# Shaping a minibinder for an Aha1-like domain

The target is a protein containing an Activator of Hsp90 ATPase homologue 1/2-like C-terminal domain.

Target sequence: MNQTVKPDTQGIVVEEIFPHAPEVIWKALTNGELIGRWLMAPTGFEAVVGNRFTFQTTPAGRWDGTIHCEVLEVAPNERLSYAWKGGHDSNVGYGAPLETVVTFSLSRAETGTRLRLVHSGFVLPANETAYRKMSEGWKKVVANLDRIAGEEASSKQLH

The starting minibinder has 65 residues, with a loop joining its second and third helices.

Starting sequence: MTVLEQALAALPDKEERIEFYAVLHRLLDEYEEKTGIDVSGFFGPKAQEKAFDWFLEKFRKEKAQ

The predicted pose of the binder on its target:
């Protein structure tokens, strides 16, 4: 009996094909300075399983805005996942407790690299506000990721 | 130091900062509604500082009238 019973959860999926090599996208996913350009600047990020790091967003209620993360999986140029935990027990709606996982997967596509983002573990209805806002936010930051990866490739001439 | 960072430095009390952020979230929602620029979500701390600068400019312009 090895399975843990979990509450029903919902996930966000964003999938795009980028005209960049997987290594270019991987650098944008795993370099802290670049992460700050398309998503948010992390504190303490290293792409090493077990590494704990944080993002900081705007506080709300008793939540100080800190998102506590831990790297769960690193497969270079292929897959990165980390835990994403935030919120405060006293918040309802925005800033209610989140215990979620973010996963980026890269695979070959005919004209570049397919990136698939999955942010999973939203408990509805408690996390409904976060789910809606992050659904829209992920679409926008994935578009930023494409732009940042392209600018980095052009400026550094990564081949 | 940004104007937002200066404002926060002037509010050392945790309860005052909680109230400040409640007001800020309301103003960010208004900015987003009026401009279409997403600044109220989890992903935009830098965009939020720009929205704050925009509010200060708007306040100055209205005071000058």
């Amino acid at each position: 009996m090895n399975q843990t019973v979990k509450p029903d959860t919902q996930g966000i999926v964003v999938e795009e094909i980028f005209p960049h090599a997987p290594e270019v996208i991987w650098k944008a996913l795993t370099n802290g300075e670049l992460i700050g350009r398309w998503l948010m600047a992390p504190t303490g990020f290293e792409a090493v399983v077990g590494n704990r790091f944080t993002f900081q967003t705007t506080p709300a209620g008793r939540w100080d805005g800190t998102i506590h993360c831990e790297v769960l999986e690193v497969a270079p140029n292929e897959r990165l996942s980390y835990a994403w935990k935030g919120g405060h027990d006293s918040n309802v709606g925005y800033g209610a407790p989140l215990e979620t996982v973010v996963t980026f997967s890269l695979s070959r596509a005919e004209t570049g690299t397919r990136l698939r983002l999955v942010h999973s573990g939203f408990v509805l209805p408690a996390n409904e506000t976060a789910y809606r806002k992050m659904s829209e936010g992920w679409k926008k930051v994935v578009a930023n990721l494409d732009r940042i990866a392209g600018e980095e490739a052009s400026s550094k001439q990564l081949h | 130091m940004t104007v937002l960072e200066q404002a926060l430095a002037a509010l050392p009390d945790k309860e005052e900062r909680i109230e400040f952020y409640a007001v800020l979230h309301r103003l960010l929602d208004e900015y987003e509604e009026k401009t279409g620029i997403d600044v109220s979500g989890f992903f935009g701390p830098k965009a939020q500082e720009k929205a704050f600068d925009w509010f200060l400019e708007k306040f100055r312009k209205e005071k000058a009238q």

The site on the target combines a loop running from T57 to W63, a helical surface from A130 to V141, and nearby L39, M40, W84 and Y94. At the outset, the binder's helix 2 lies along that target loop, while its own loop presents F42 and F43 to a largely hydrophobic patch.

All structures and binding outcomes here come from computation, and none has been measured. Each design is compared with the parent sequence, the best one up to that point.

## The aromatic residues of the binder loop

What happens when the binder takes Y21->P in helix 2, F43->Y in the loop and Q48->R in helix 3? The design is predicted to impair binding and is set aside. No reliable complex emerges, so explanations are inferences. Proline may disrupt the helix where Y21 rests on the target's T58 and P59, and tyrosine brings a hydroxyl into the greasy pocket that F43 fills between the target's L39, W138 and V141.

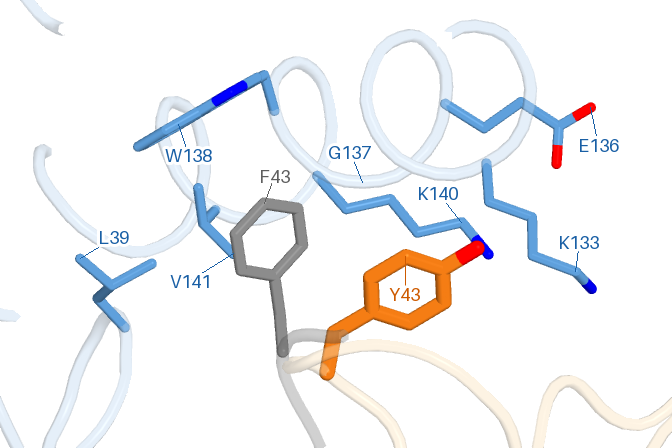
F43->Y is shown near the target's L39, W138 and V141, with the old side chain gray, the new one orange and target residues blue. Only one of the repeated predictions is pictured each time, with dashes for its possible hydrogen bonds; the text counts only contacts that most of the models share.

How does the neighbouring F42->Y fare, together with L4->R in helix 1 and E15->V in helix 2? The modelled interface improves greatly, and this becomes the parent sequence. The pose shifts. Y42 keeps the backbone hydrogen bond to the target's T57 and the packing on Y94 and M134, and now leans on K133. The binder's R4 reaches the target's Q56 and D64, where leucine made no lasting contact, and Y21 gains a backbone hydrogen bond with the target's G61. V15 gives up a salt bridge to the target's R62. No single substitution can claim the gain.

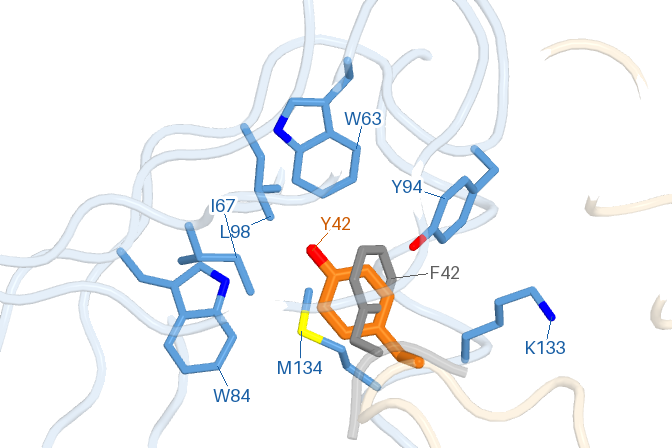
F42->Y is shown among the target's W63, Y94, K133 and M134.

## The edges of the site and the outer positions

What comes of L8->K in helix 1 with D38->K and G44->I in the loop? The combination is predicted to be deleterious and is dropped. The binder's D38 forms a salt bridge with the target's K140, and lysine puts like charges close together instead, a plausible cost. Neither K8 nor I44 settles against the target.

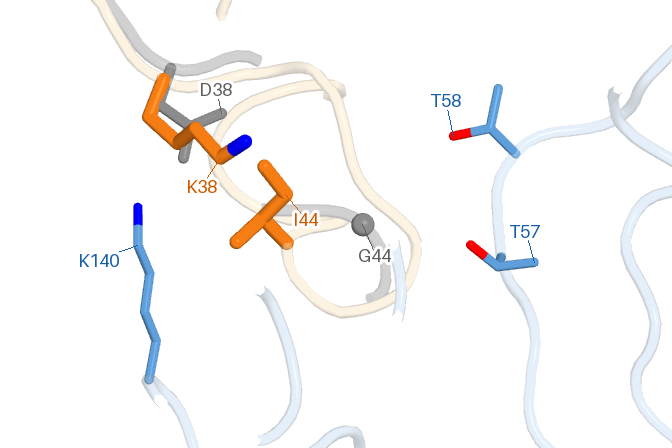
D38->K and G44->I are shown with the target's T57, T58 and K140.

And if the binder receives R4->Y and A22->D, plus Q48->W and K58->E in helix 3? The modelled interface deteriorates, so the parent sequence stays. Y4 moves over to the target's T58 and P59, and D22 hydrogen-bonds to the backbone of its G61. However, W48 loses glutamine's hydrogen bond to the target's T58, and the binder's H25 loses its bond to the P59 backbone. These polar losses may outweigh the gains. The binder's position 58 stays clear of the target.

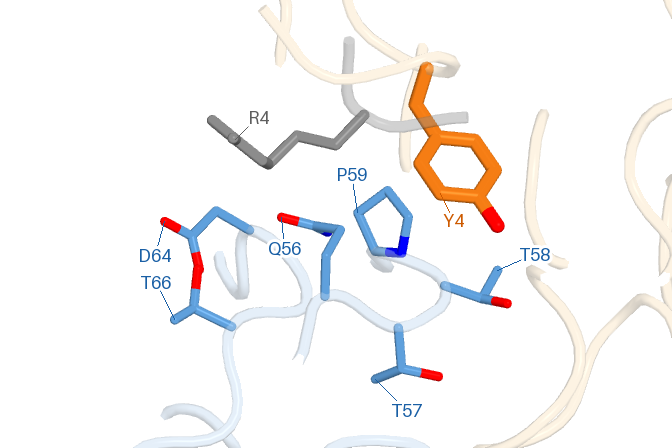
R4->Y is shown near the target's Q56, T58, P59 and D64.

What does D38->K do alongside L27->K in helix 2 and F55->V in helix 3? This design is predicted to improve binding, and all three substitutions are carried forward. K38 now only grazes the target's K140, so that salt bridge is evidently dispensable. Positions 27 and 55 make no steady contact before or after. Elsewhere, the binder's D29 pairs with the target's K133, V3 settles on T58 and R4 moves to P59. The benefit seems indirect, perhaps a small reseating of the helices.

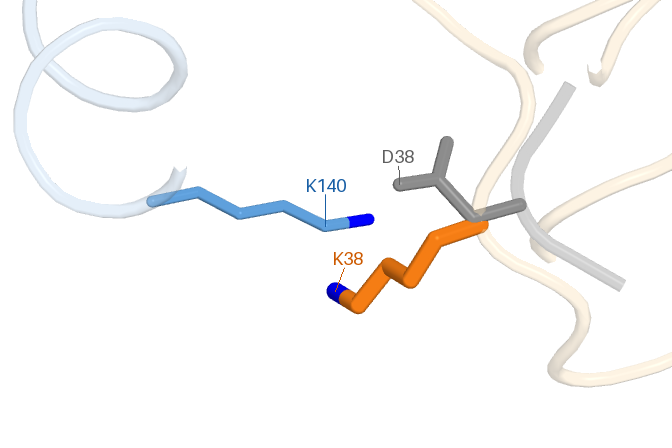
D38->K is shown beside the target's K140.

## Helix 2 and the target loop

How does helix 2 respond to I18->N, A22->G and L24->I? The changes are predicted to be neutral and are not kept. N18 loses isoleucine's packing on the target's R62, I24 only brushes T58 and P59 where leucine rested on T58, and position 22 remains at the fringe of G61. These peripheral contacts appear to have some slack.

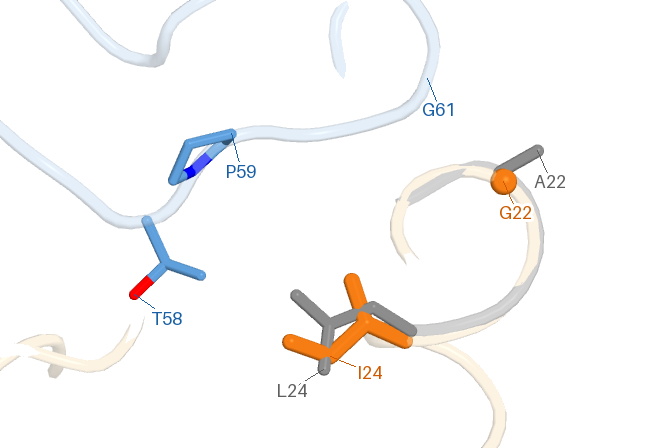
L24->I and A22->G are shown with the target's T58, P59 and G61.

What follows from V15->E in helix 2, I37->E and G44->I in the loop, and K58->E in helix 3? Together they are predicted to be beneficial, giving a new parent sequence. E15 restores the salt bridge with the target's R62, which valine cannot make, and the binder's I18 regains its packing on G61. The other substituted positions have no steady target contact. The charge pair is the most direct explanation, though it is not tested alone.

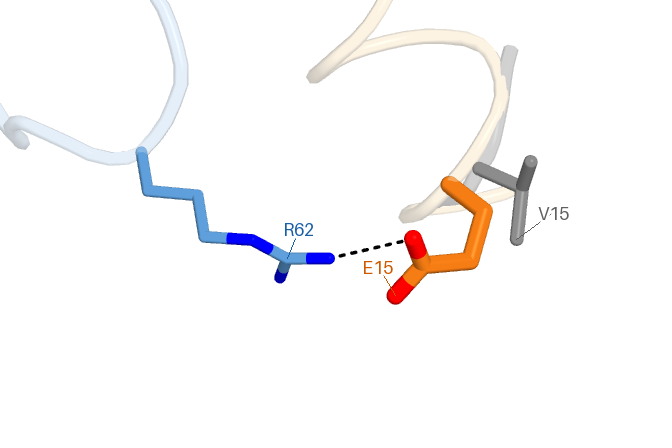
V15->E is shown beside the target's R62.

## The binder loop and the flanking helices

What is the effect of Y21->V and D29->Q in helix 2 with G41->Y and Y42->H in the loop? They are predicted to impair binding severely and are discarded. No trustworthy pose is found. In the parent sequence, Y21 covers the target's P59 to G61, D29 pairs with its K133, and both G41 and Y42 make backbone hydrogen bonds to its Y94. Smaller side chains at 21 and 42, a lost charge and a bulky replacement for glycine could each contribute.

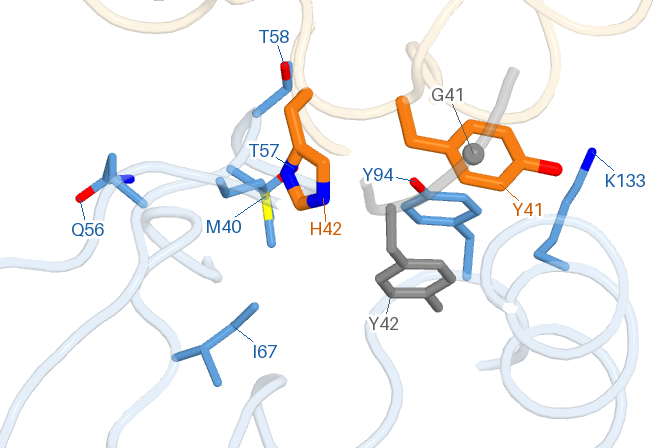
Y42->H and G41->Y are shown near the target's T57, Y94 and K133, with the variant laid onto the earlier pose.

Where do the conservative substitutions V3->M and R4->K in helix 1 and I18->V in helix 2 lead? The modelled interface deteriorates, and they are left behind. M3 extends from the target's T58 to P59, and K4 trades P59 for a hydrogen bond to Q56 and a salt bridge with D64. Meanwhile V18 no longer reaches the target's G61, and the binder's Y42 loses its backbone bond to T57 and its packing on W63. Gains at helix 1 may come at the central loop's expense.

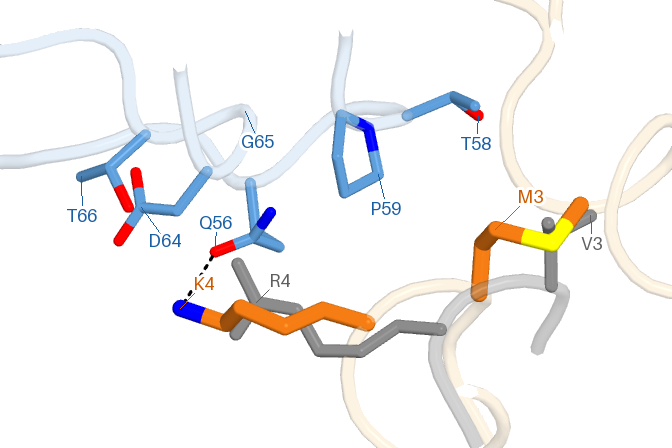
R4->K and V3->M are shown with the target's Q56, T58, P59 and D64.

What about Y42->F and I44->P in the loop, with A9->K in helix 1 and V55->A in helix 3? This set is predicted to be deleterious, leaving the parent sequence in place. F42 still packs extensively, reaching the target's I67 and W84, and P44 finds its M40 and T57. But position 42 loses its hydrogen bonds to the target's Y94 and G95, and the binder's D29 parts from K133. The bond to the G95 backbone needs tyrosine's hydroxyl, suggesting that this group helps seat the ring. Positions 9 and 55 remain off the interface.

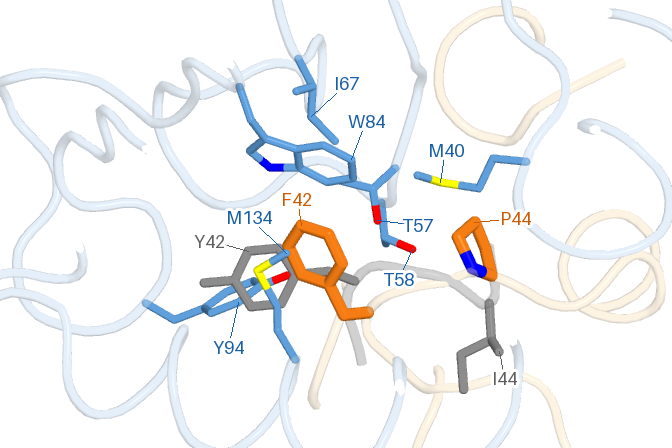
Y42->F and I44->P are shown among the target's M40, T57, W84, Y94 and M134.

How do K14->E and L28->M in helix 2 fare with Q48->W in helix 3? They are predicted to impair binding and are not adopted. Two previously idle positions engage: E14 forms a salt bridge with the target's R62, and M28 touches its T58. Yet W48 again forfeits the hydrogen bond to T58, and the binder's Y21 loses its hold on G61. The new contacts apparently fail to compensate.

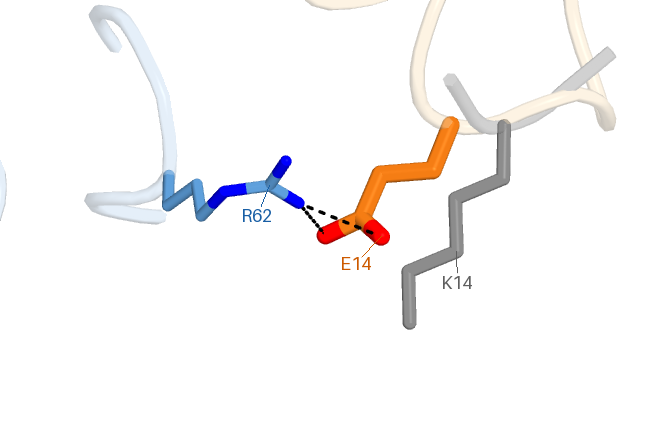
K14->E is shown beside the target's R62.

## The pocket around binder positions 42 and 43

What results from Y42->T with V3->P, A22->F and, at the start of helix 3, P45->E? The predicted effect is strongly deleterious, and the design is dropped. The complex cannot be modelled with confidence. Threonine is probably too small to span the target's W63, Y94 and M134 as tyrosine does, while glutamate puts a charge where P45 rests on the target's M40 and T57. The helix substitutions at 3 and 22 may also matter.

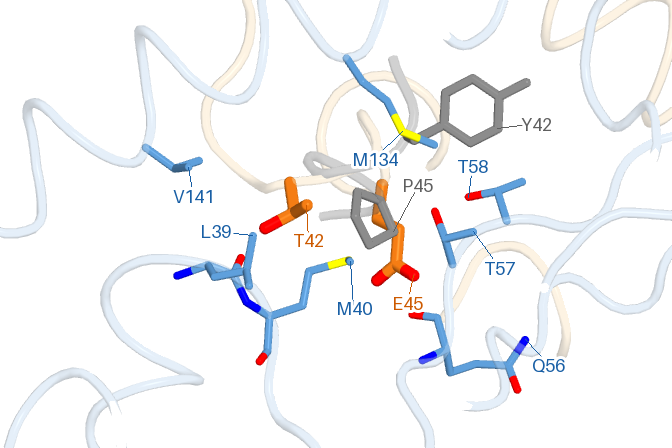
Y42->T and P45->E are shown near the target's M40, T57 and M134, with the variant laid onto the earlier pose.

And Y42->E, accompanied by E15->D and Y21->W? The modelled interface deteriorates sharply, so the parent sequence stands. E42 keeps the backbone bonds to the target's T57 and Y94 but loses W63, A130, K133 and G95, and a carboxylate likely suits this partly hydrophobic pocket poorly. The shorter D15 no longer pairs with the target's R62, and W21 packs on the target loop without the backbone bond to G61.

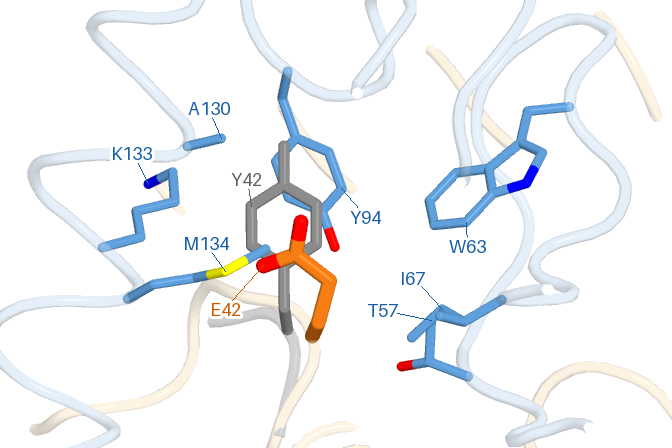
Y42->E is shown among the target's T57, W63, Y94 and M134.

What happens with Y42->R and F43->M, plus A22->K in helix 2? A large loss of binding is predicted, and none of them is kept. The binder shifts, and all three new side chains lack steady target contact. Flexible chains seem poor stand-ins for the two rings, and arginine may also be repelled by the target's K133.

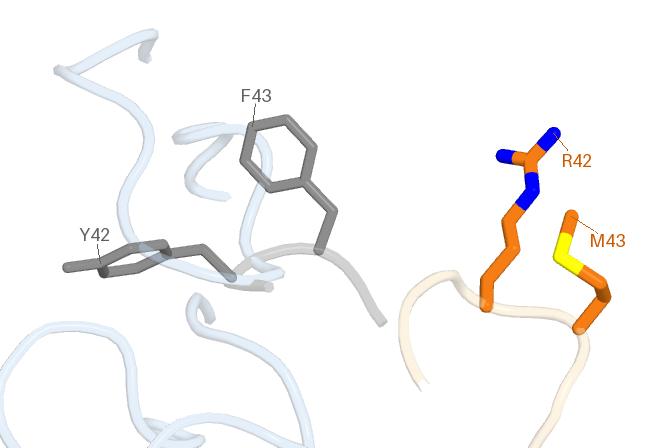
Y42->R and F43->M are shown with the old binder laid onto the new pose.

## The helical faces and the hydrophobic patch

How does the binder take R4->W in helix 1 with L28->M and D29->E in helix 2? The design is predicted to be neutral, and the parent sequence is retained. W4 spreads across the target's Q56 to P59, where arginine touches only P59, and M28 stays out of contact. E29 preserves the salt bridge with the target's K133. Either acid seems to serve there, while broader coverage by helix 1 brings no evident benefit.

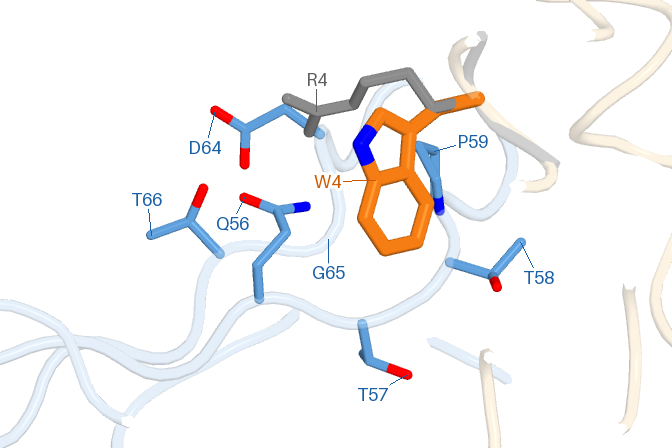
R4->W is shown along the target's Q56, T57, T58 and P59.

What of V3->Y and I18->Y on the helices, combined with F43->T in the loop? This is predicted to impair binding greatly and is set aside. Y3 adds contact with the target's P59, and Y18 keeps R62 but loses G61. T43 makes none of phenylalanine's contacts with the target's L39, W84, M134, G137, W138 and V141. The pose shifts, and the binder's G41 and Y42 lose backbone bonds, suggesting that the ring at 43 holds the surrounding loop in place.

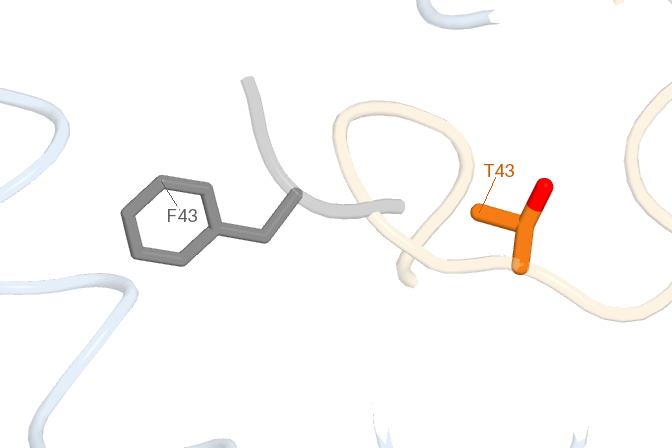
F43->T is shown with the old binder laid onto the new pose.

What do I18->L, L24->M and D29->N do to helix 2? The modelled interface deteriorates markedly, and they are not carried forward. L18 keeps the target's R62 but loses G61, while M24 packs more closely on T58. Uncharged N29 loses the salt bridge with the target's K133. The binder's E15 also separates from R62, and Y42 loses its backbone bond to Y94. Losing charge pairs at both ends of the helix plausibly explains more than the mild hydrophobic swaps do.

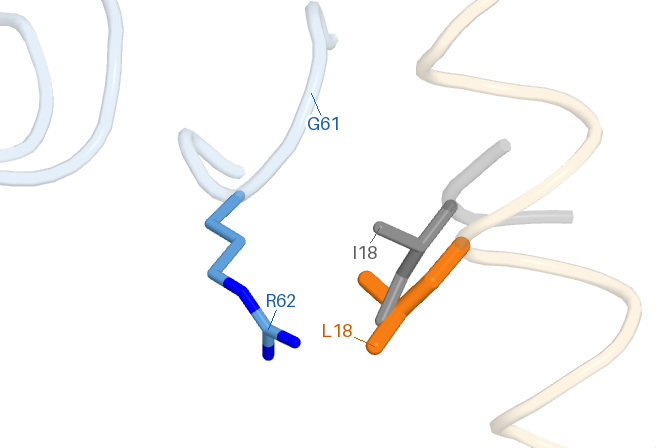
I18->L is shown with the target's G61 and R62.

## What this target wants from a binder

The best design overall is the one made by V15->E, I37->E, G44->I and K58->E. It also carries L4->R, L27->K, D38->K, F42->Y and F55->V, and is predicted to bind far better than the start, with a confidently modelled interface.

Final sequence: MTVREQALAALPDKEERIEFYAVLHRKLDEYEEKTGEKVSGYFIPKAQEKAFDWVLEEFRKEKAQ

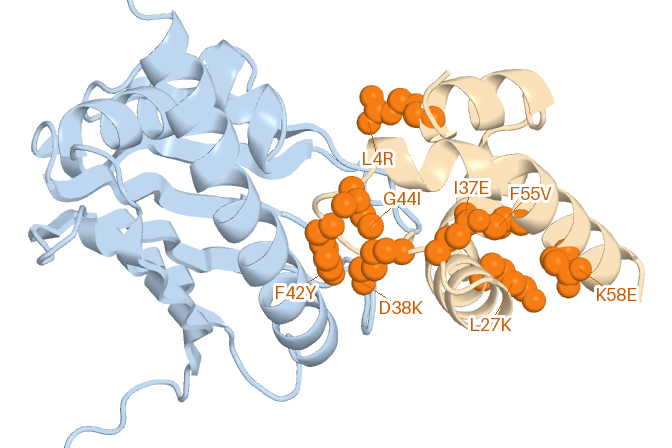
The whole final complex is shown with the target pale blue, the binder pale orange and side chains that differ from the start as orange spheres.

Because the substitutions come in groups, individual preferences remain inferences. The predictions favor two adjacent rings in the binder loop: phenylalanine at 43 for the hydrophobic pocket around the target's L39, W138 and V141, and tyrosine at 42 to pack between W63, Y94 and M134 while bonding to the G95 backbone. Every design that replaces F43 or Y42 is predicted to do worse, so small, charged or flexible residues are best avoided there.

Along helix 2, the predictions favor Y21 and H25 against the target's P59 to G61 stretch, flanked by glutamate at 15 for the target's R62 and an acid at 29 for its K133. In helix 3, they favor keeping P45 against the target's M40 and T57, and glutamine rather than tryptophan at 48 to hydrogen-bond with T58. Binder positions 4 and 38 appear more tolerant. Extra contacts at the rim bring no predicted advantage when they loosen the central loop or the hold of helix 2.